# Side-chain swaps in a nanobody against a Leuconostoc bacteriocin immunity protein

The target is a bacteriocin immunity protein from Leuconostoc: MNRKKTQFWQMVNEIATDSSSDISRQEREILAHANQNMEHGIDDIKVAEDLKYKLSEQFITQGRLSATLVPIQSELLRLYLGYGRRDNISL

The starting nanobody, numbered sequentially along the chain: EVQLVESGGGLVQAGGSLRLSCVASGINIKGKLMAWYRQPPGNERDWVATIKRRVTLYADSVKGRFTVSRDNAKNTLYLQMNSLEPEDTATYYCWDSANQIWGQGTLVTVSS

Modelled complex:
């Protein structure tokens, strides 16, 4: 996994594990799940695909993401371009 | 009262460099999630960079040219901007996640 991807997952972990992060309970659970999958050695492309889906689903159901996570969603889409498109998701 | 005050903006030629400062008061920024945003004239505010502890993320448009850092002793966040392009012209804002506060902004104008 390259340096940019490593820094991305470190930021996800920092946000999820800091109780002072300004994110909702559901958003924290979504990030924590991604952290668990990364820790269990699940392929980062698959973890990213699942995370893309869950953040999109959160946005659809709640109408918005916390401002803290907007850069996370943007960087996720950029680093893992071409994965997680709804018409091609088999999860 | 928590305040963020940006400075260091100005007029610079393309290819030049600037360093922006964001001095915080009323909070200690050590380790906390801080970000830089920018608003180009007539456009929405765009994310530029985020720092939490020692981890940094950058928007693709500034990656390799901009560096976010912080000086805990001075309670100050920095944005070093190199190889500036006219498309970097914007008002730059410092943002504190925990208190959800913005600075007043500092204008950067990059001329050809």
């Amino acid at each position: 996994m390259n340096r940019k991807k490593t820094q991305f997952w470190q930021m996800v972990n920092e946000i999820a594990t800091d109780s002072s992060s300004d994110i909702s309970r559901q958003e924290r659970e979504i990030l924590a799940h991604a952290n668990q999958n990364m820790e269990h050695g699940i392929d980062d492309i698959k973890v990213a695909e699942d995370l893309k889906y869950k953040l999109s689903e959160q946005f659809i159901t709640q109408g918005r993401l916390s401002a803290t996570l907007v850069p996370i969603q943007s960087e996720l889409l950029r680093l893992y371009l071409g994965y997680g498109r709804r018409d091609n998701i088999s999860l | 009262e928590v305040q963020l005050v940006e400075s260091g903006g100005g007029l610079v030629q393309a290819g030049g460099s600037l360093r922006l400062s964001c001095v915080a008061s009323g909070i200690n920024i050590k380790g906390k999630l801080m970000a830089w945003y920018r608003q180009p004239p007539g456009n929405e505010r765009d994310w530029v960079a985020t720092i939490k502890r020692r981890v940094t993320l950058y928007a693709d448009s500034v990656k390799g040219r901009f560096t976010v850092s912080r000086d805990n002793a001075k309670n100050t966040l920095y944005l070093q901007m190199n190889s500036l392009e006219p498309e970097d012209t914007a008002t730059y804002y410092c943002w504190d996640s925990a208190n959800q506060i913005w600075g007043q902004g500092t204008l950067v104008t990059v001329s050809s």

All structures and outcomes here are computed predictions, and none has been checked at the bench.

## Step 1: A98→P

For the binder in complex with the target, A98→P is predicted to reduce affinity. Proline restricts the backbone of CDR3, but neither the starting design nor this variant can be placed reliably on the target, so there are no contacts to explain the drop. The starting design remains the incumbent, the best so far.

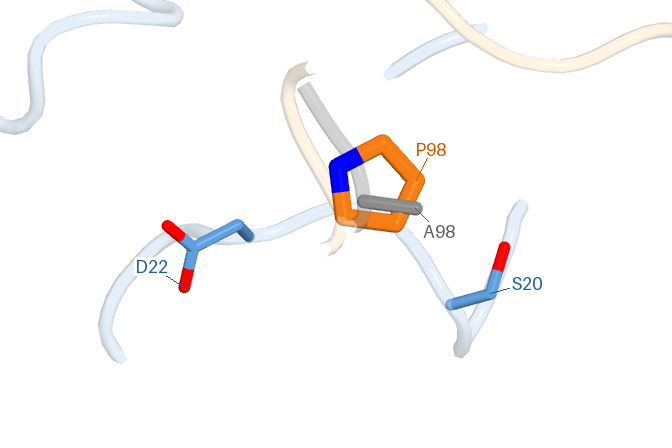
A98→P near target S20 and D22, with the old side chain gray, the new one orange and the target's residues blue. The close-ups each come from a single predicted structure, whose polar contacts are dashed; only those that persist from model to model count as bonds in the text.

## Step 2: Q100→K

Compared with the incumbent, Q100→K is predicted to bind far better. The complex now settles into a well-defined arrangement, with K100 in CDR3 lying against D22 in a target loop. Trading a neutral amide for a positive charge plausibly suits that aspartate, although the contact is modelled as packing, without a salt bridge. This variant becomes the incumbent.

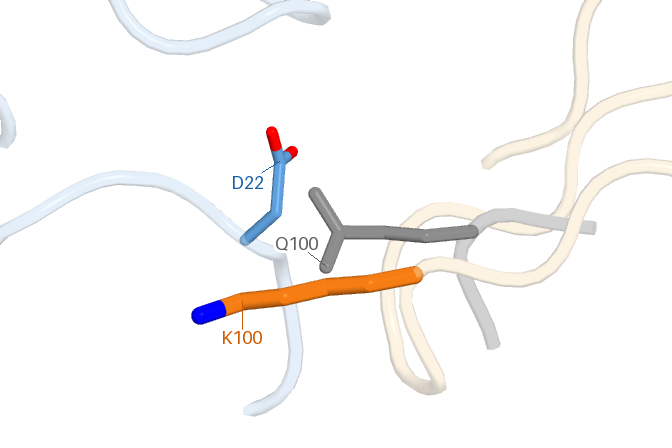
Q100→K beside target D22.

## Step 3: A98→P with K100 in place

With A98→P, the modelled complex seems far more loosely bound. A98 rests against target S20, whereas proline only grazes it, and the binder's W95 loses its contact with target D22. A new salt bridge from binder K52 to target D18 does not compensate. The ring may shift how CDR3 meets the target loop in this background. Alanine stays.

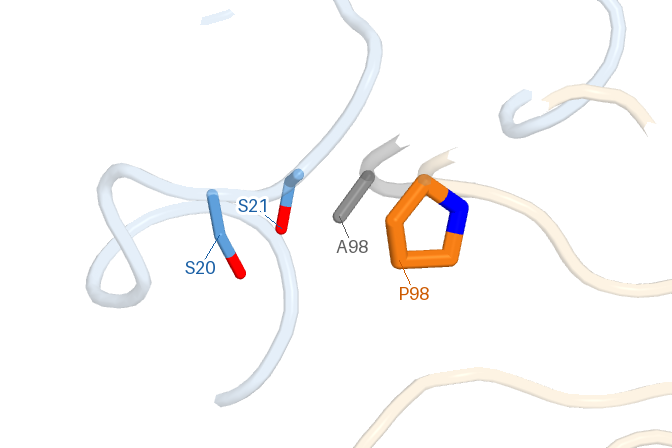
A98→P near target S20 and S21.

## Step 4: R53→G and A98→P

Together, R53→G and A98→P leave the nanobody a stronger predicted binder. R53 in CDR2 packs against target E14 and forms a salt bridge with it, while glycine makes no lasting contact. P98 now sits properly against target S20, as alanine did.

This variant differs from step 3 only at position 53, so glycine is what turns the result around when proline is present. Perhaps a more flexible CDR2 lets both loops seat together. We cannot tell whether proline itself contributes, since R53→G is not tried alone. Both swaps enter the incumbent.

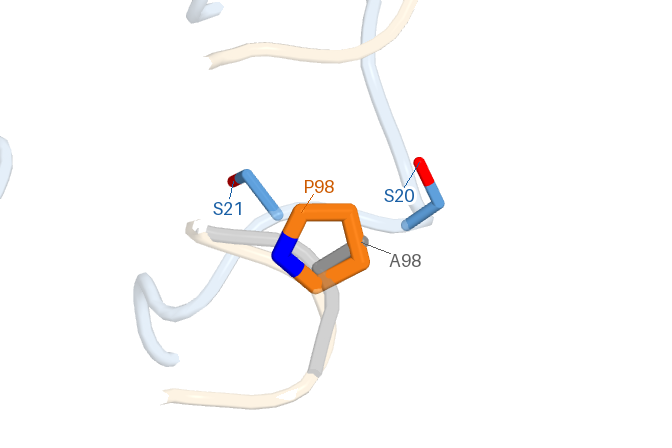
The A98→P part of the pair, near target S20 and S21.

## Step 5: W95→I

W95→I is predicted to be strongly unfavorable for binding. The CDR3 tryptophan touches both D22 in the target's loop and A67 on a helix, and with isoleucine the binder has no reliable placement. Isoleucine is hydrophobic too, but probably lacks the reach and flat surface to span those sites. W95 stays.

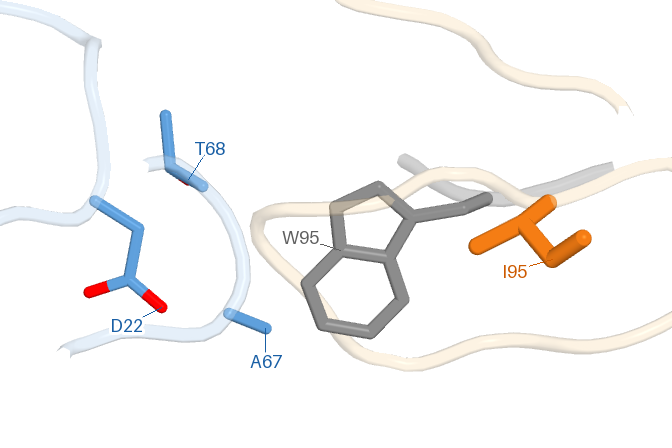
W95→I with target D22, A67 and T68.

## Step 6: T56→N

Predicted binding goes down sharply with T56→N. This CDR2 threonine only brushes target M11, yet the asparagine variant has no well-defined binding mode. So faint a contact does not explain the loss. Threonine's β-branched shape may support the strand that presents binder V55 and L57, and the incumbent keeps it.

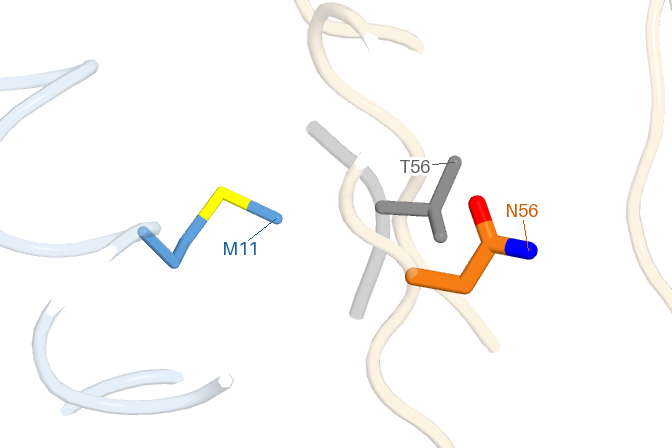
T56→N near target M11.

## Step 7: L33→T and T56→L

Combining L33→T with T56→L is predicted to reduce affinity greatly. L33 in CDR1 packs against target I15 and T68, while T56 is marginal to the interface. After the swaps, the binder's position is uncertain. Threonine at 33 is shorter and more polar, and leucine at 56 lacks β-branching, so either could be responsible. Neither is kept.

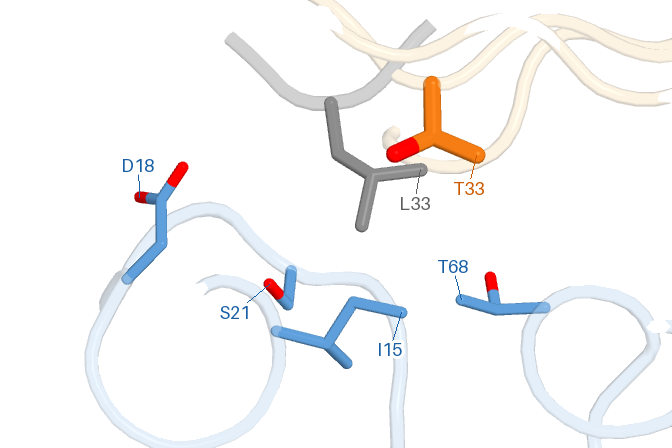
The L33→T part of the pair, with target I15, D18, S21 and T68.

## Step 8: T50→S

Set against the incumbent, T50→S is predicted to bind far worse. T50 in CDR2 lies against target M11, and the serine variant yields no dependable complex. Serine keeps the hydroxyl and drops only a methyl group, which suggests that this bit of nonpolar surface matters beside the methionine. T50 stays.

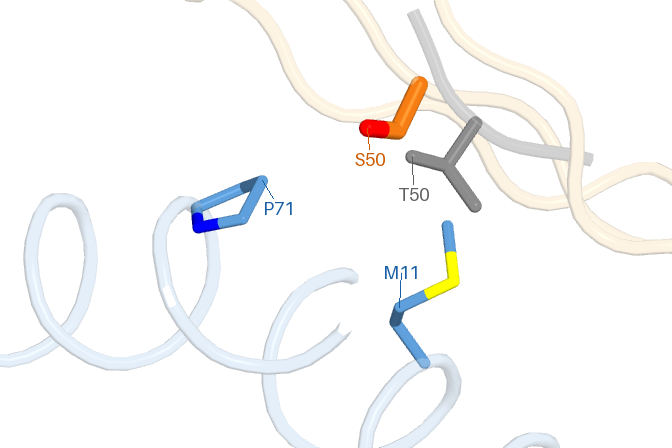
T50→S with target M11 and P71.

## Step 9: R54→G and V55→T

With R54→G and V55→T, the modelled complex seems much more loosely bound. Within CDR2, R54 has no persistent target contact, while V55 nestles against Q10, M11 and E14 on a target helix. The variant cannot be placed with confidence. Threonine puts a hydroxyl on that packing surface, and another glycine next to G53 could make the loop too floppy. The effects cannot be separated, and both swaps are dropped.

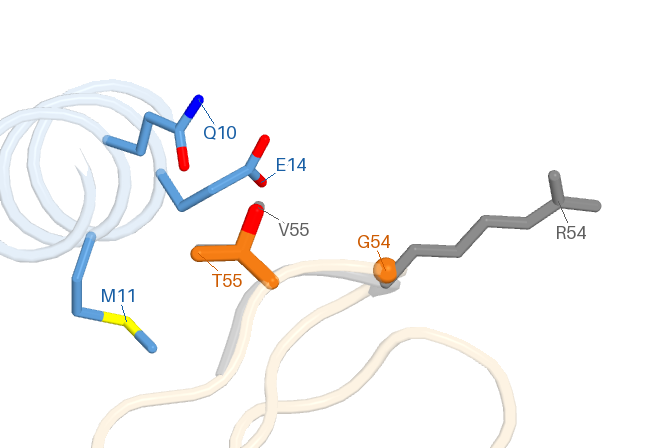
R54→G and V55→T laid onto the earlier design's pose, near target Q10, M11 and E14.

## Step 10: P98→I

P98→I leaves the nanobody a far weaker predicted binder. Proline's compact ring sits against target S20, and isoleucine gives no settled arrangement. A branched hydrophobic side chain may be too bulky for this polar loop, and the swap also releases proline's backbone constraint. P98 stays.

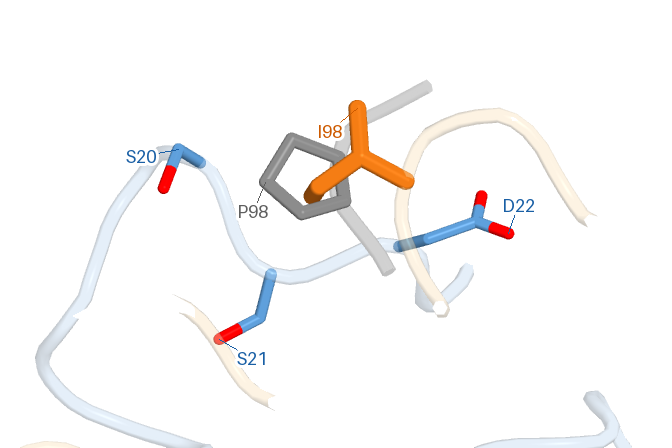
P98→I with target S20, S21 and D22.

## Step 11: L33→M

L33→M is predicted to be very unfavorable for binding. Leucine's contacts with target I15 and T68 give way to an uncertain placement. Methionine is similarly hydrophobic but unbranched and more flexible, so the site seems to select for shape as well. That reading also fits the paired swap in step 7. L33 stays.

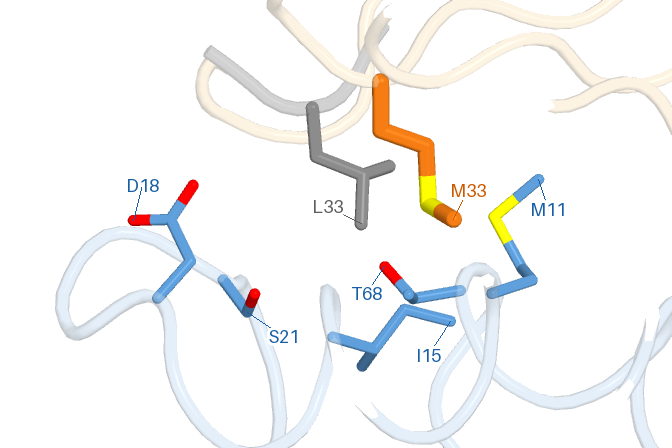
L33→M among target M11, I15, D18, S21 and T68.

## Step 12: K52→R and P98→K

With K52→R and P98→K, predicted binding falls steeply. K52 in CDR2 packs against target E14 and D18 and forms a salt bridge with E14, while P98 touches target S20. None of this can be confirmed in the variant, whose placement is unreliable. Arginine preserves the charge with a larger head group, and lysine puts a long chain where a compact ring was. Either could be the problem, and neither is kept.

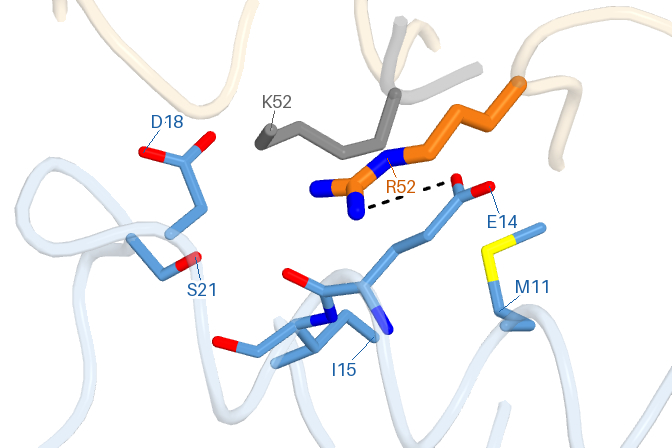
The K52→R part of the pair, with target M11, E14, I15, D18 and S21.

## Step 13: T50→R and L57→S

The pair T50→R and L57→S is predicted to cut affinity substantially. Both original CDR2 residues press on target M11, and L57 also meets target F8. The variant has no clear binding mode. Arginine brings bulk and charge to a hydrophobic patch, while serine withdraws nonpolar surface from it. Both look like poor matches, though their shares of the loss are unknown. The incumbent stands.

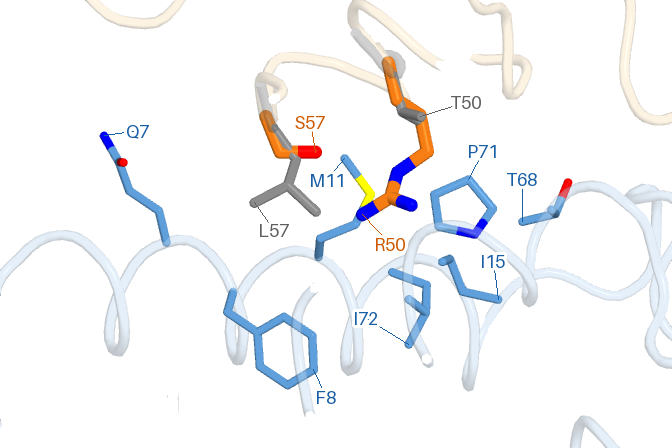
T50→R and L57→S laid onto the earlier design's pose, near target Q7, F8, M11 and I15.

## Step 14: P98→R

Relative to the incumbent, P98→R is predicted to bind much worse. Proline's contact with target S20 is replaced by an ill-defined complex. Although the target loop is acidic, adding a positive charge here does not help. As with isoleucine, extra size or the loss of the ring may be the cause. P98 stays.

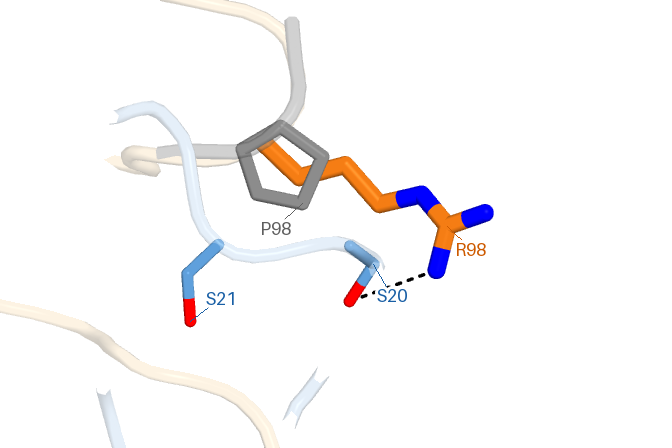
P98→R near target S20 and S21.

## Step 15: I51→E and Y58→L

With I51→E and Y58→L, the modelled complex seems far less tightly bound. In CDR2, position 51 only skims target M11 and position 58 only skims target E75, both before and after, so the contacts offer no explanation. These positions often help pack the nanobody's own fold, which a charge at 51 or a lost ring at 58 might disturb. Both swaps are dropped.

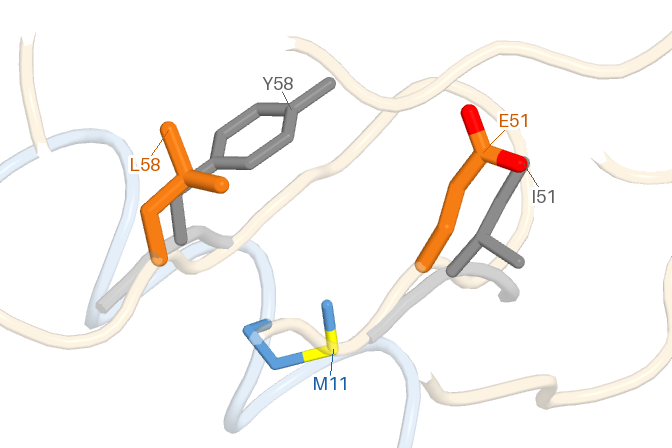
I51→E and Y58→L, with target M11.

## Step 16: P98→Y

P98→Y leaves the nanobody a much weaker predicted binder. Where proline meets target S20, tyrosine yields no trustworthy placement. Aliphatic, charged and aromatic replacements have now all fared badly, which points toward limited room or backbone geometry more than polarity. P98 stays.

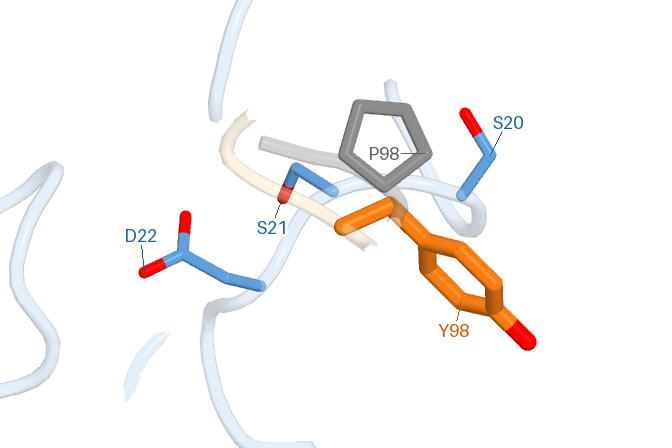
P98→Y laid onto the earlier design's pose, near target S20, S21 and D22.

## Step 17: I51→V and L57→A

Pairing I51→V with L57→A is predicted to be highly unfavorable for binding. I51 hardly reaches target M11, whereas L57 lies against both F8 and M11, and the variant's position on the target is unresolved. Shortening L57 is the likelier cause and would agree with step 13, but neither step changes it alone. The incumbent stands.

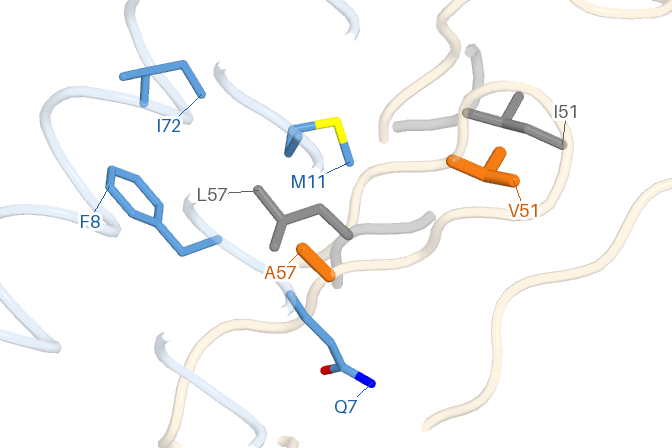
I51→V and L57→A with target Q7, F8, M11 and I72.

## Step 18: V55→M

Predicted binding drops a long way with V55→M. Methionine touches the same target residues as valine, Q10, M11 and E14, but the rest of the interface shifts. Binder Y37 gains a hydrogen bond to the backbone of target A67, binder W47 meets target S74, and binder K52 forms a salt bridge with target D18.

Meanwhile, binder T50, L57 and W95 lose their contacts with target M11, F8 and D22, respectively. The longer side chain seems to nudge the nanobody off packing that matters more than the new contacts. V55 stays.

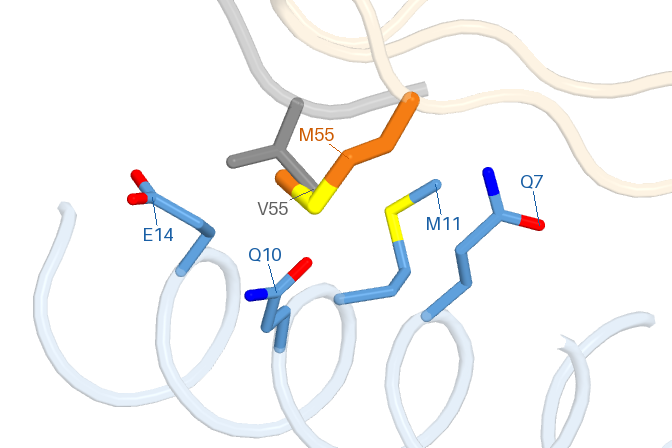
V55→M with target Q7, Q10, M11 and E14.

## Step 19: K52→I

K52→I is predicted to enhance affinity greatly. Isoleucine gives up lysine's salt bridge to target E14, but still packs against E14 and D18 and now reaches M11 as well. Binder L33 also picks up a contact with target S21.

Despite the nearby acids, this spot borders a hydrophobic patch. A branched nonpolar side chain probably extends that packing and avoids the cost of stripping water from a charged amine. This variant becomes the incumbent.

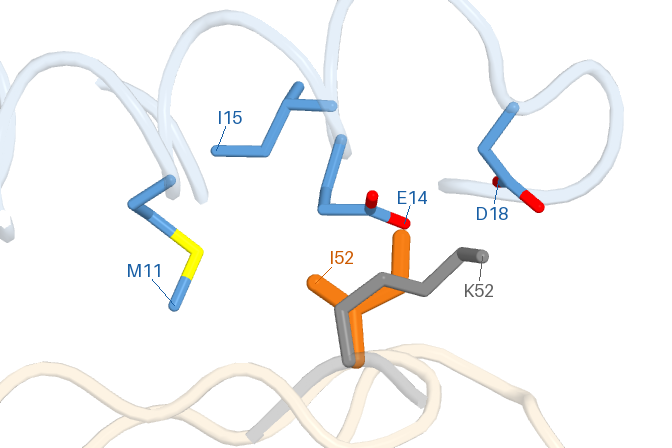
K52→I with target M11, E14, I15 and D18.

## The resulting design

The best design carries K52→I, R53→G, A98→P and Q100→K. It is predicted to bind far better than the starting nanobody, with a confidently modelled interface.

Its sequence is: EVQLVESGGGLVQAGGSLRLSCVASGINIKGKLMAWYRQPPGNERDWVATIIGRVTLYADSVKGRFTVSRDNAKNTLYLQMNSLEPEDTATYYCWDSPNKIWGQGTLVTVSS

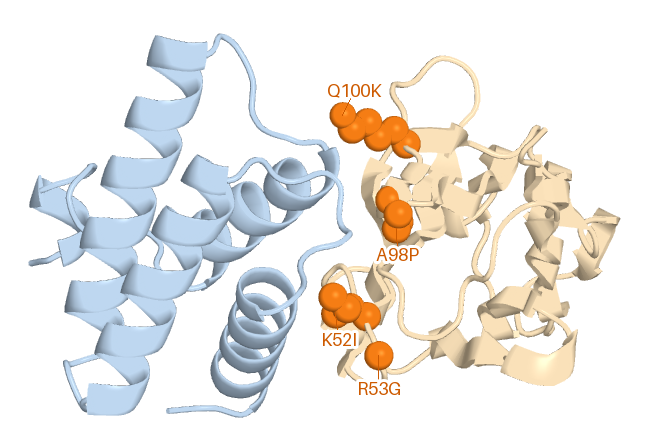
The whole final complex, with the target pale blue, the binder pale orange and the side chains that differ from the start as orange spheres.

## What this target wants from a binder

The predictions favor close-fitting, largely nonpolar side chains around target M11. Binder T50, I52, V55 and L57 all converge there, with L57 also covering target Q7 and F8, and L33 covering I15, S21 and T68. Shape appears to matter as much as hydrophobicity, since methionine does poorly at both 33 and 55 and serine cannot stand in for T50.

At the target's S20–D22 loop, the models favor a broad aromatic at binder position 95, a compact residue at 98 and lysine at 100. Proline at 98 does well only alongside G53. Binder S97 hydrogen-bonds to target D22 and T68. In the framework, W47 lies against target P71 and E75, and D60 forms a salt bridge with target K4 and touches R78. S97, W47 and D60 are never varied, so their importance is inferred from contacts alone.

The predictions argue against larger residues at 98, against trimming the packing around target F8 and M11, and against assuming that a barely contacting position such as T56 is free to change. They also argue against chasing salt bridges on this acidic surface: both improvements involving CDR2 give up a bridge to target E14, and both variants that gain a bridge to D18 are predicted to bind far worse.